# Substitutions in a minibinder against an Amycolatopsis Sel1 repeat protein

The target was a Sel1 repeat family protein from Amycolatopsis, possibly a single domain of it.

Target sequence: MSGSLRWSWRKLRLISRWQVHRLRPGAEDGDLIDAFNLALALERLALDDQAEYWYRWVAETGDAEAACNLGLLLARTKRSNKALKVLGTAAKQGDSDAAFIAGEVCEETGDRVGAREWYELAARLGDADAAKWLKRNPPQDKKPATG

Starting minibinder: MVEELEKEVEELLEEVKKIASRSFYHIAYKYYLMVLKNGREAAKEALPGASEEEIEKEYEEILKAVIEELKEQLEEFKKKQ

Predicted structure:
């Protein structure tokens, strides 16, 4: 209840509607910066289908930042397999953020083997948080017989 | 003053960036950066015919809303540390 009544939240929602109106013409005219920012505003308004369209359009130009945002949106909307496909492509092209996020998606879905593999890639690409995760979670040869 | 508020937003963004989750960085942080860079123009377009003073006041309110949300987010991230 308090979050929905907060004046700052309502103000930012109003600004997001103004930003959508302002950015849509440029996005439709092909401006990639306007398209990405339009997607951010649409997602802020919980217009997920529209946000997804614009993130995908920008990501298909090879933009790794849009791929990260698209992957996060897909994961949040329970489409983790699709999220991993988008993130995996960006990660294999060298984007460490995409690799790290793919690891997080795997963790959330309980795929610990996949998570480790993605974090290993992220760490090789220079991601410090992935490197920390790997140090805190060393691989195990086997479980002790007595536990 | 608007300049003081803009500086406070920038400082809060740097603080949150240091401790925020990866998803916050890509979604919320980028959104707040957009509002900081385009908020005055958004206010101008939303208030046709408004004076420069009225537009500046609306932009000031936008910056205060960003500050409020960033402070809330910063406190939430600090609790998780």
């Amino acid at each position: 209840m308090s979050g929905s009544l907060r004046w700052s939240w309502r103000k930012l929602r109003l600004i997001s509607r103004w930003q959508v109106h302002r950015l849509r013409p440029g996005a439709e005219d092909g401006d990639l910066i306007d398209a990405f920012n339009l997607a951010l505003a649409l997602e802020r308004l919980a217009l997920d289908d529209q946000a997804e369209y614009w993130y995908r359009w920008v990501a298909e130009t090879g933009d790794a930042e849009a791929a990260c945002n698209l992957g996060l949106l897909l994961a949040r909307t329970k489409r983790s397999n699709k999220a991993l496909k988008v993130l995996g492509t960006a990660a294999k092209q060298g984007d460490s953020d995409a690799a790290f996020i793919a690891g997080e998606v795997c963790e959330e879905t309980g795929d610990r083997v996949g998570a480790r593999e993605w974090y290993e890639l992220a760490a090789r690409l220079g991601d410090a948080d992935a490197a920390k995760w790997l140090k805190r979670n060393p691989p195990q040869d086997k479980k002790p017989a007595t536990g | 003053m608007v300049e003081e508020l803009e500086k406070e937003v920038e400082e809060l963004l740097e603080e949150v960036k240091k401790i925020a989750s990866r998803s916050f960085y890509h979604i919320a942080y980028k959104y707040y950066l957009m509002v900081l860079k385009n908020g005055r123009e958004a206010a101008k377009e939303a208030l046709p015919g408004a004076s420069e003073e009225e537009i500046e006041k609306e932009y000031e309110e936008i910056l205060k809303a960003v500050i409020e949300e960033l402070k809330e987010q910063l406190e939430e991230f600090k609790k998780k540390q």

All structures and binding outcomes described here were computed rather than measured.

## 1. Binder positions 22 and 31

The binder was modified by changing arginine 22 to lysine and tyrosine 31 to glutamate, and its predicted affinity fell sharply.

Both positions lay on the binder's second helix. Arg22 had formed salt bridges with the target's Asp97, Asp127 and Asp129, while Tyr31 had hydrogen-bonded to the target's Ser16 and Leu12 backbone. The variant could not be placed reliably, so its contacts were unknown. Lysine keeps the charge but lacks arginine's broad hydrogen-bonding head, which may have mattered.

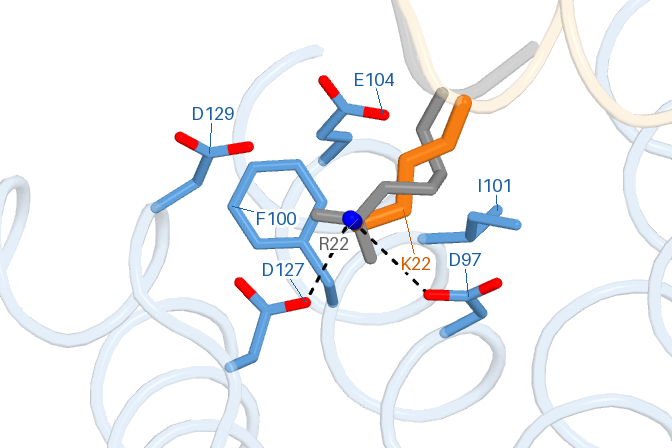
Arginine 22 to lysine near the target's Asp97, Asp127 and Asp129, with the old side chain gray, the new one orange and target residues blue. The close-ups each come from a single predicted structure, whose polar contacts are dashed; only those that persist from model to model count as bonds in the text.

## 2. Binder positions 45 and 69

As far as predicted binding went, changing glutamate 45 to aspartate and glutamate 69 to aspartate was beneficial.

Each substitution shortened an acidic side chain. On the third helix, Asp69 gave up the target's Arg6 and Ser8, stayed against Leu12 and formed a salt bridge with Arg44. On the second, Asp45 only grazed the target's Arg22, with which glutamate had paired. The new pairing with Arg44 may have outweighed those losses. This became the working design.

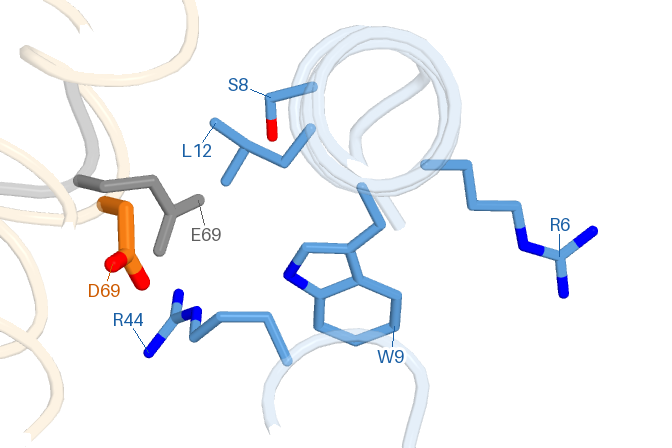
Glutamate 69 to aspartate, with the target's Arg6, Ser8, Leu12 and Arg44.

## 3. Binder positions 16 and 27

With valine 16 to isoleucine and isoleucine 27 to threonine in place, predicted binding was stronger than for the working design.

Position 16, on the first helix, had no lasting target contact in either form. Ile27 had rested against the target's Glu43, whereas Thr27 only brushed Leu40, Glu43 and Asn69. A small polar residue may have suited those partly polar surroundings, but the contacts did not explain the gain. Both substitutions were carried forward.

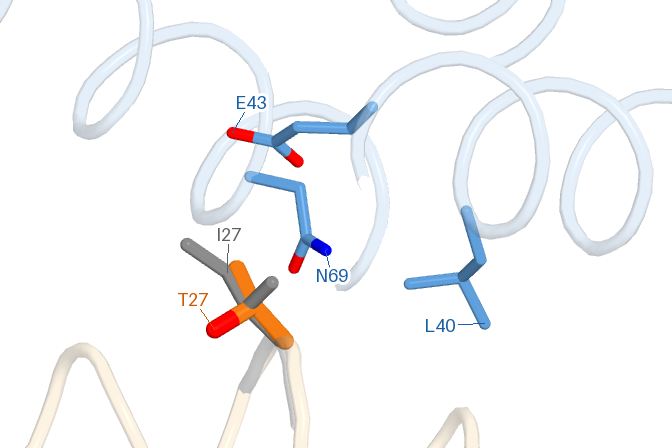
Isoleucine 27 to threonine, with the target's Leu40, Glu43 and Asn69.

## 4. Binder positions 58 and 65

The variant with glutamate 58 to phenylalanine and alanine 65 to glutamate sank far below the working design in predicted affinity.

Both sat on the third helix. Phe58 lay against the target's Lys11 and Leu14, without the former salt bridge to Lys11. Ala65 had nestled among the target's Trp7, Ser8, Lys11 and Leu12. Glu65 made backbone hydrogen bonds there, but a long, charged side chain probably fitted poorly where the helices approached so closely.

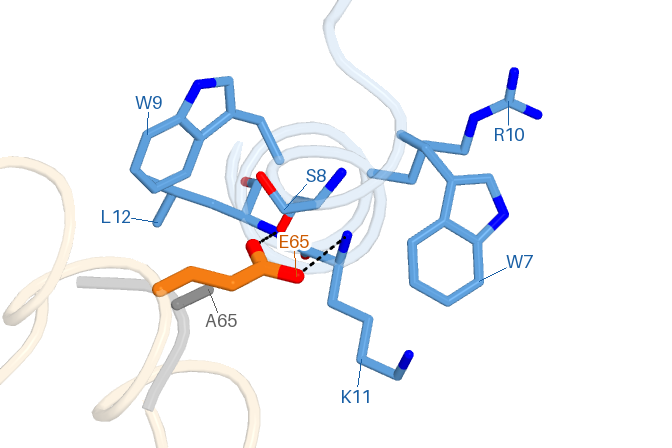
Alanine 65 to glutamate beside the target's Trp7 through Leu12.

## 5. Binder positions 42 and 65

By my reading of the prediction, alanine 42 to phenylalanine with alanine 65 to isoleucine was a large loss for binding.

Ala42 had touched the target's Gln19, whereas Phe42 reached Leu14, Ile15 and Trp18. Ile65 kept most of alanine's neighbors but lost the target's Leu12. The binder's Tyr31 also lost contacts with the target's Ser16 and Leu40, suggesting that the added bulk had shifted the binder.

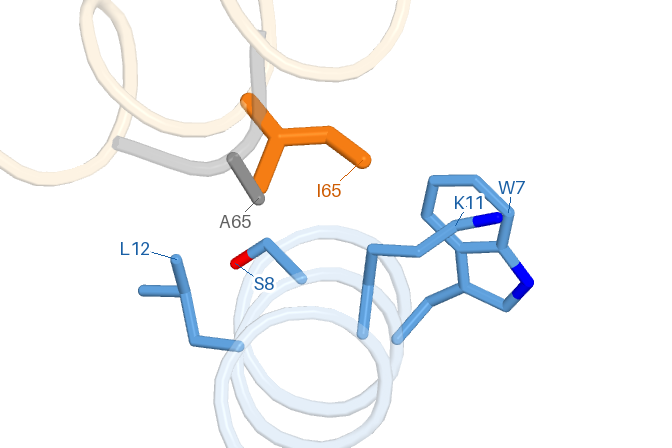
Alanine 65 to isoleucine, with the target's Trp7, Ser8, Lys11 and Leu12.

## 6. Binder positions 58 and 61

Through glutamate 58 to aspartate and glutamate 61 to arginine, the binder lost much of its predicted affinity.

Both glutamates had formed salt bridges with the target's Lys11. The shorter Asp58 scarcely reached it, and Arg61 brought a positive charge close to it. The binder's Asp69 also lost its pairing with the target's Arg44. Replacing attraction with repulsion around Lys11 was a plausible cause.

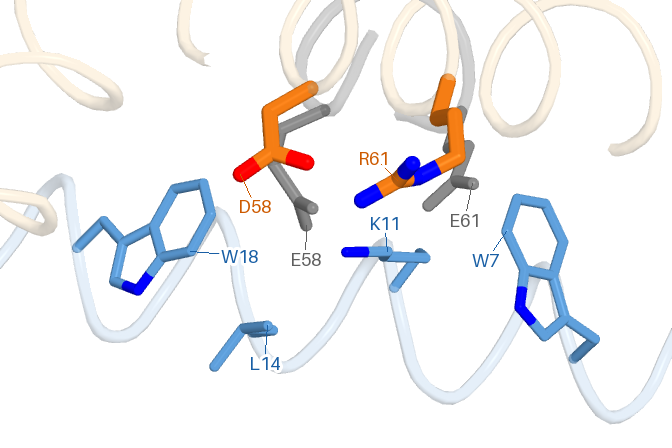
Glutamate 58 to aspartate and glutamate 61 to arginine, with the target's Trp7, Lys11, Leu14 and Trp18.

## 7. Binder positions 58 and 68

For predicted binding, glutamate 58 to serine with glutamate 68 to glutamine was neutral.

Ser58 lost the salt bridge to the target's Lys11 and hardly touched Trp18. Gln68 settled against the target's Ser8, which glutamate had only skimmed, and the binder's Glu72 paired with the target's Arg6. The salt bridge from position 58 thus seemed dispensable, at least with these new contacts and with the binder's Glu61 retained. The working design stayed unchanged.

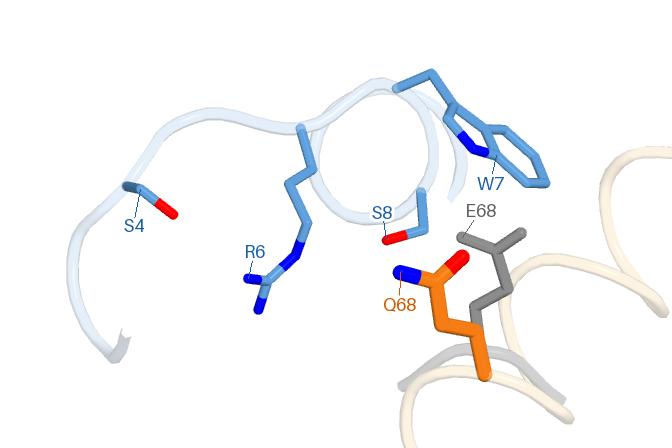
Glutamate 68 to glutamine, with the target's Ser4, Arg6, Trp7 and Ser8.

## 8. Binder positions 30 and 35

With lysine 30 to phenylalanine and valine 35 to methionine, modelled binding was much weaker than for the working design.

On the second helix, Lys30 had formed a salt bridge with the target's Glu65. Phe30 lay against Glu65 and the target's Leu40 but could not offset the acid's charge. Met35 made fuller contact with the target's Ile15 than valine had. The added nonpolar contact apparently did not make up for the lost charge pair, though crowding at position 35 was also possible.

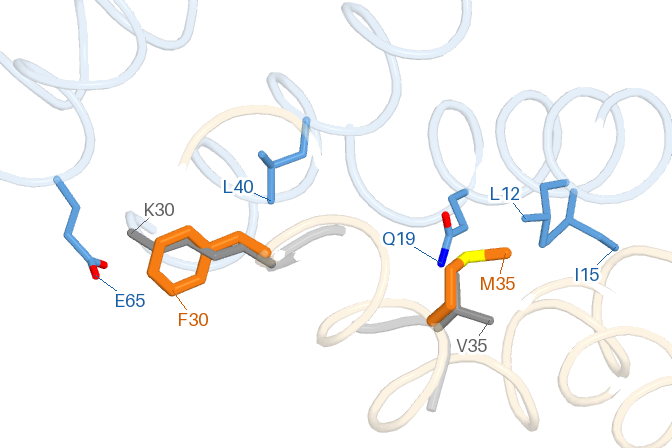
Lysine 30 to phenylalanine and valine 35 to methionine, with the target's Ile15, Leu40 and Glu65.

## 9. Binder positions 31 and 38

The variant with tyrosine 31 to arginine and asparagine 38 to glutamine stayed about level with the working design in predicted affinity.

Arg31 lost tyrosine's hydrogen bonds to the target's Ser16 and sat near the like-charged Arg44, but bonded to the Leu40 backbone. Gln38 left the target's Arg22 to lie against Trp18 and hydrogen-bond with Gln19. Gains and losses may have cancelled, and tyrosine was evidently replaceable in this combination. Neither substitution was kept.

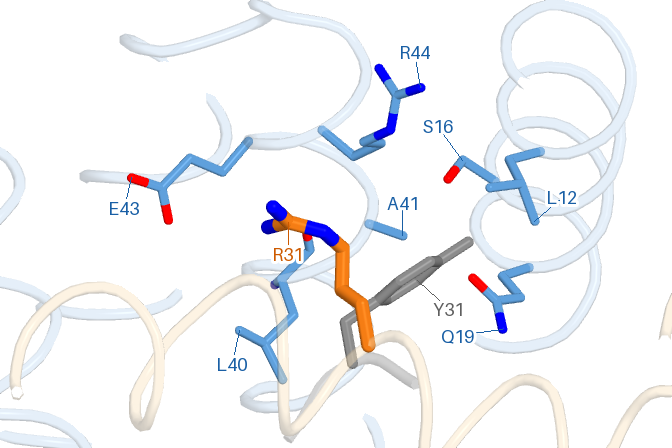
Tyrosine 31 to arginine, with the target's Ser16, Leu40, Ala41 and Arg44.

## 10. Binder positions 23 and 58

As I read it, serine 23 to methionine with glutamate 58 to arginine was a heavy loss for predicted binding.

Met23 kept serine's contact with the target's Leu72 and extended to Glu104. Arg58 still lay against the target's Trp18, but set a positive charge beside Lys11. Since serine had been tolerated at position 58, repulsion was a likelier explanation than the missing salt bridge alone. Methionine may also have contributed.

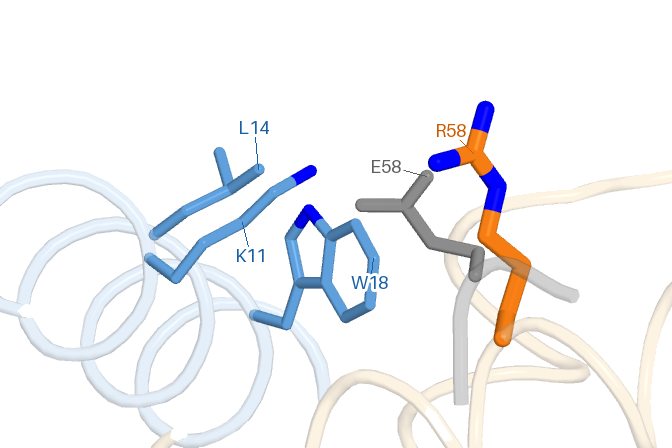
Glutamate 58 to arginine, with the target's Lys11, Leu14 and Trp18.

## 11. Binder positions 27 and 38

The binder was altered through threonine 27 to lysine and asparagine 38 to aspartate, and its predicted affinity dropped steeply.

Locally, both looked attractive. Lys27 formed a salt bridge with the target's Glu43 and a hydrogen bond to the Asn69 backbone, while Asp38 paired with the target's Arg22 and bonded to Gln19. However, the binder's Tyr31 lost contacts with the target's Ser16 and Leu40. Burying charges costs them their surrounding water, and the new pairs may not have repaid that cost.

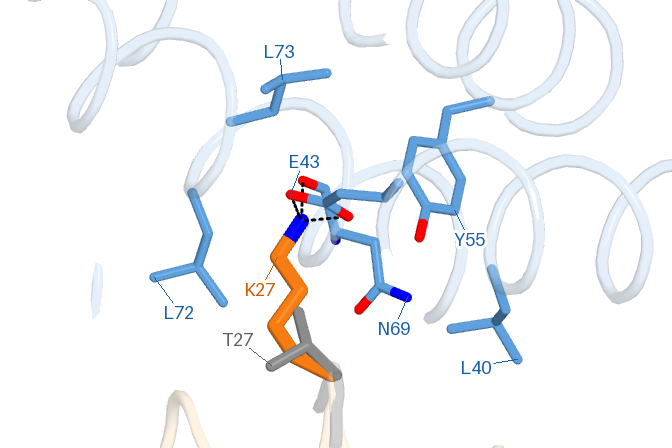
Threonine 27 to lysine, with the target's Glu43, Asn69 and Leu72.

## 12. Binder positions 42 and 64

Where predicted binding was concerned, alanine 42 to glutamate with lysine 64 to alanine was highly detrimental.

Glu42 added a hydrogen bond to the target's Gln19 and a salt bridge to its Arg22. Ala64 rested against the target's Trp7, which lysine had only grazed. As in the design with Phe42, the binder's Tyr31 lost contacts with the target's Ser16, hinting that position 42 had little room for a larger side chain.

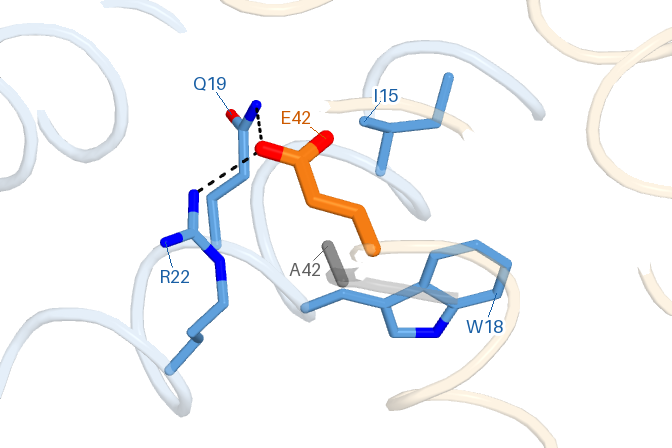
Alanine 42 to glutamate, with the target's Ile15, Trp18, Gln19 and Arg22.

## 13. Binder positions 25 and 34

With tyrosine 25 to arginine and methionine 34 to leucine in place, computed binding was stronger than for the working design.

Tyr25, on the second helix, had made no persistent target contact. Arg25 formed a salt bridge with the target's Asp129, joining the binder's Arg22 at the acidic patch. Leu34 kept methionine's contacts with the target's Gln19 and Asn37 but lost Leu23. Either the added charge pair or the less flexible leucine could have helped, and both entered the working design.

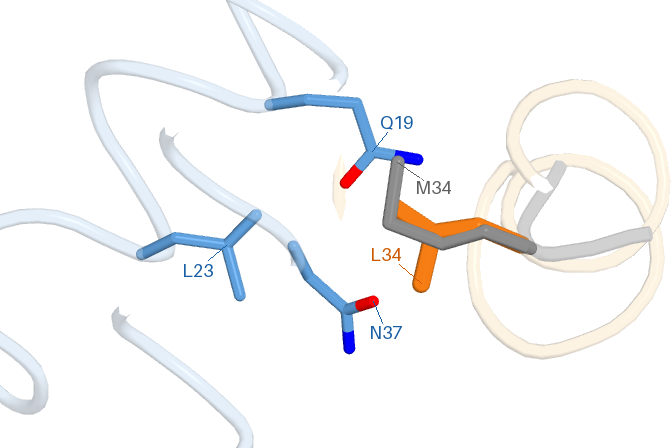
Methionine 34 to leucine, with the target's Gln19, Leu23 and Asn37.

## 14. Binder positions 35 and 45

The variant with valine 35 to phenylalanine and aspartate 45 to glycine fell well below the working design in predicted affinity.

Phe35 added the target's Leu12 to valine's contact with Ile15, while the binder's Tyr31 lost contacts with the target's Ser16 and Gln19. Asp45 had by now formed a salt bridge with the target's Arg22, which glycine could not make. Glycine also tends to destabilize helices, so crowding, lost charge and a looser helix were all possible causes.

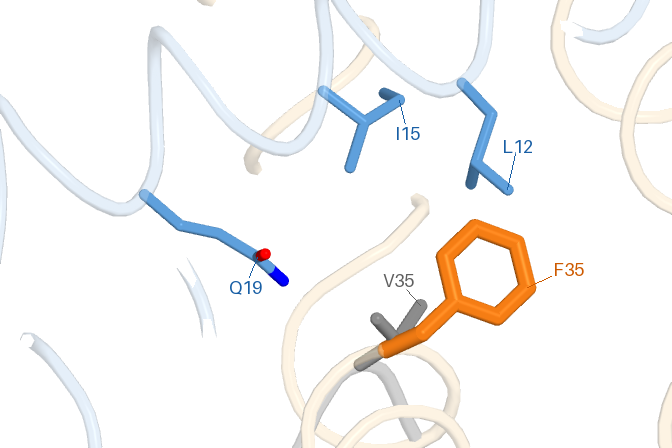
Valine 35 to phenylalanine, with the target's Leu12, Ile15 and Gln19.

## 15. Binder positions 22 and 23

To my eye, arginine 22 to leucine with serine 23 to tyrosine was a loss for predicted binding.

Leu22 preserved the packing against the target's Phe100 and Ile101 but could form no salt bridges with Asp97, Asp127 or Asp129. Tyr23 stayed on the target's Leu72 and reached Arg76. Nonpolar contact seemed only a partial replacement for arginine at this acidic patch.

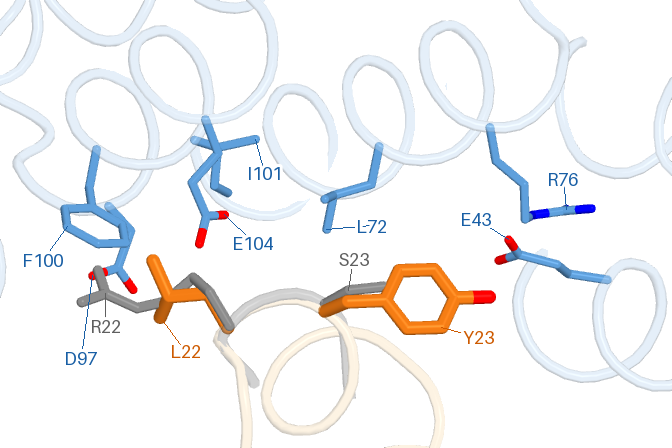
Arginine 22 to leucine and serine 23 to tyrosine, with the target's Leu72, Arg76, Asp97, Phe100 and Ile101.

## 16. Binder positions 38 and 69

Changing asparagine 38 to aspartate and aspartate 69 to valine lowered the binder's predicted affinity.

Asp38 kept the hydrogen bond to the target's Gln19 and added contact with Trp18. Val69 touched the target's Ser8 and Trp9 as well as Leu12. Asp69 had no longer been paired with the target's Arg44, so no salt bridge was lost there. These local contacts did not explain the decline, although the binder's Tyr31 lost contacts with the target's Gln19 and Leu40.

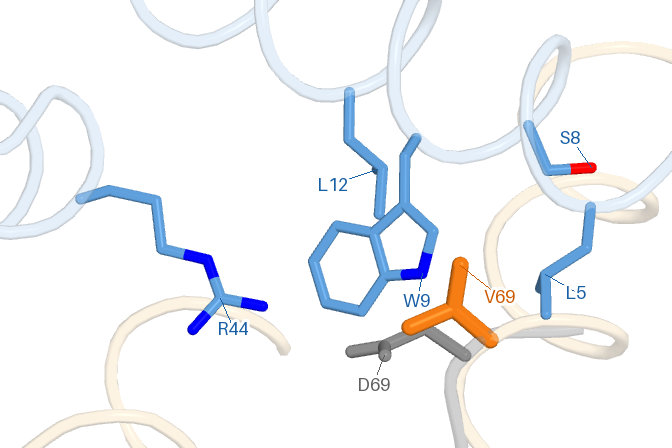
Aspartate 69 to valine, with the target's Ser8, Trp9, Leu12 and Arg44.

## 17. Binder positions 22 and 34

As far as modelled binding went, arginine 22 to glutamine with leucine 34 to tyrosine was very detrimental.

Gln22 stayed against the target's Phe100 and Ile101 but, being neutral, lost the salt bridges to the aspartates. Tyr34 regained the target's Leu23 while keeping Gln19 and Asn37. Every design lacking the binder's Arg22 had now fared worse, which suggested that arginine's charge and shape both mattered, though it was never substituted alone.

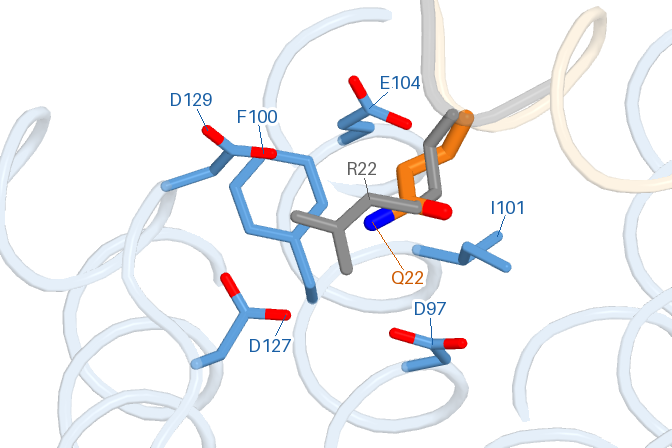
Arginine 22 to glutamine, with the target's Asp97, Phe100, Ile101, Asp127 and Asp129.

## 18. Binder positions 34 and 46

With leucine 34 to tyrosine and alanine 46 to phenylalanine, predicted binding was weaker than for the working design.

Tyr34 again reached the target's Leu23, and Phe46 spread from the target's Trp18 to Leu14 and Ile15. As in the previous design, the binder's Tyr31 lost contacts with the target's Leu40 and Ala41. The larger rings may have gained local contact at the expense of the overall fit.

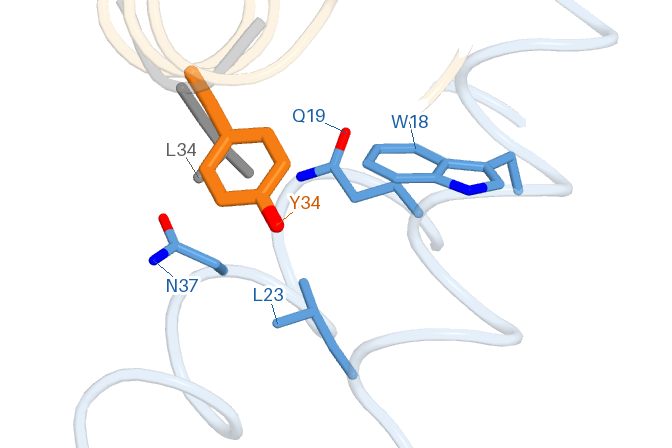
Leucine 34 to tyrosine, with the target's Gln19, Leu23 and Asn37.

## 19. Binder positions 41 and 45

The variant with glutamate 41 to proline and aspartate 45 to alanine sank far below the working design in predicted affinity.

Glu41 had only brushed the target's Arg22, while Asp45 had formed a salt bridge with it. Both replacements lay against the target's Trp18 instead. Proline lacks the backbone hydrogen that a helix needs, so distortion of the second helix may have compounded the lost charge pair.

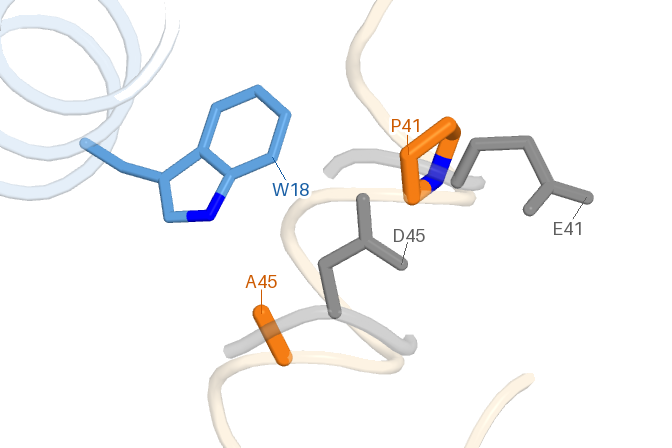
Aspartate 45 to alanine and glutamate 41 to proline near the target's Trp18, with the old binder laid onto the new pose.

## What the predictions favored

The best design was design 13, which had a confidently modelled interface and was predicted to bind far better than the starting minibinder. It carried valine 16 to isoleucine, tyrosine 25 to arginine, isoleucine 27 to threonine, methionine 34 to leucine, glutamate 45 to aspartate and glutamate 69 to aspartate.

Final sequence: MVEELEKEVEELLEEIKKIASRSFRHTAYKYYLLVLKNGREAAKDALPGASEEEIEKEYEEILKAVIEDLKEQLEEFKKKQ

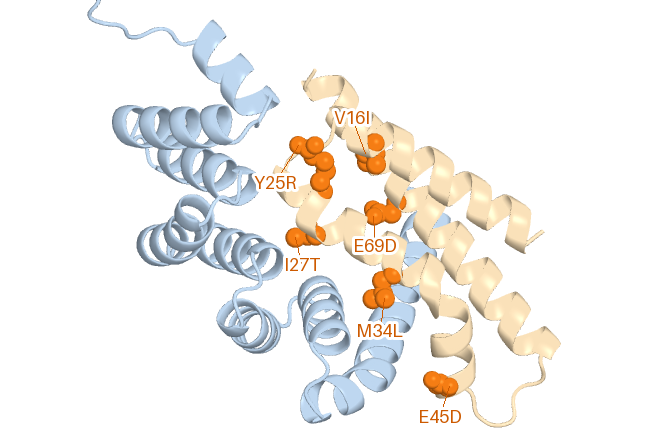
The whole final complex, with the target pale blue, the binder pale orange and the side chains that differ from the start as orange spheres.

Because substitutions came in pairs, preferences at single positions remained inferences. The predictions favored charges that complemented the target: binder Arg22 and Arg25 at the acidic patch around Asp129, binder Lys30 opposite Glu65, and binder Asp45 opposite the target's Arg22. Near the target's Lys11, they favored glutamates at binder positions 58 and 61, although serine was tolerated at 58.

Along the second helix, the binder's His26, Tyr31 and Tyr32 supplied hydrogen bonds to the target's Asn69, Ser16 and Arg44, respectively. Around them, the predictions favored modest side chains on the binder: Ser23, Thr27, Leu34, Val35, a neutral amide at 38, alanines at 42, 46 and 65, and Asp69.

They disfavored replacing the binder's Arg22, placing positive charge beside the target's Lys11, putting glycine or proline into the second helix, and enlarging small, closely packed residues, even when the larger side chain made new contacts.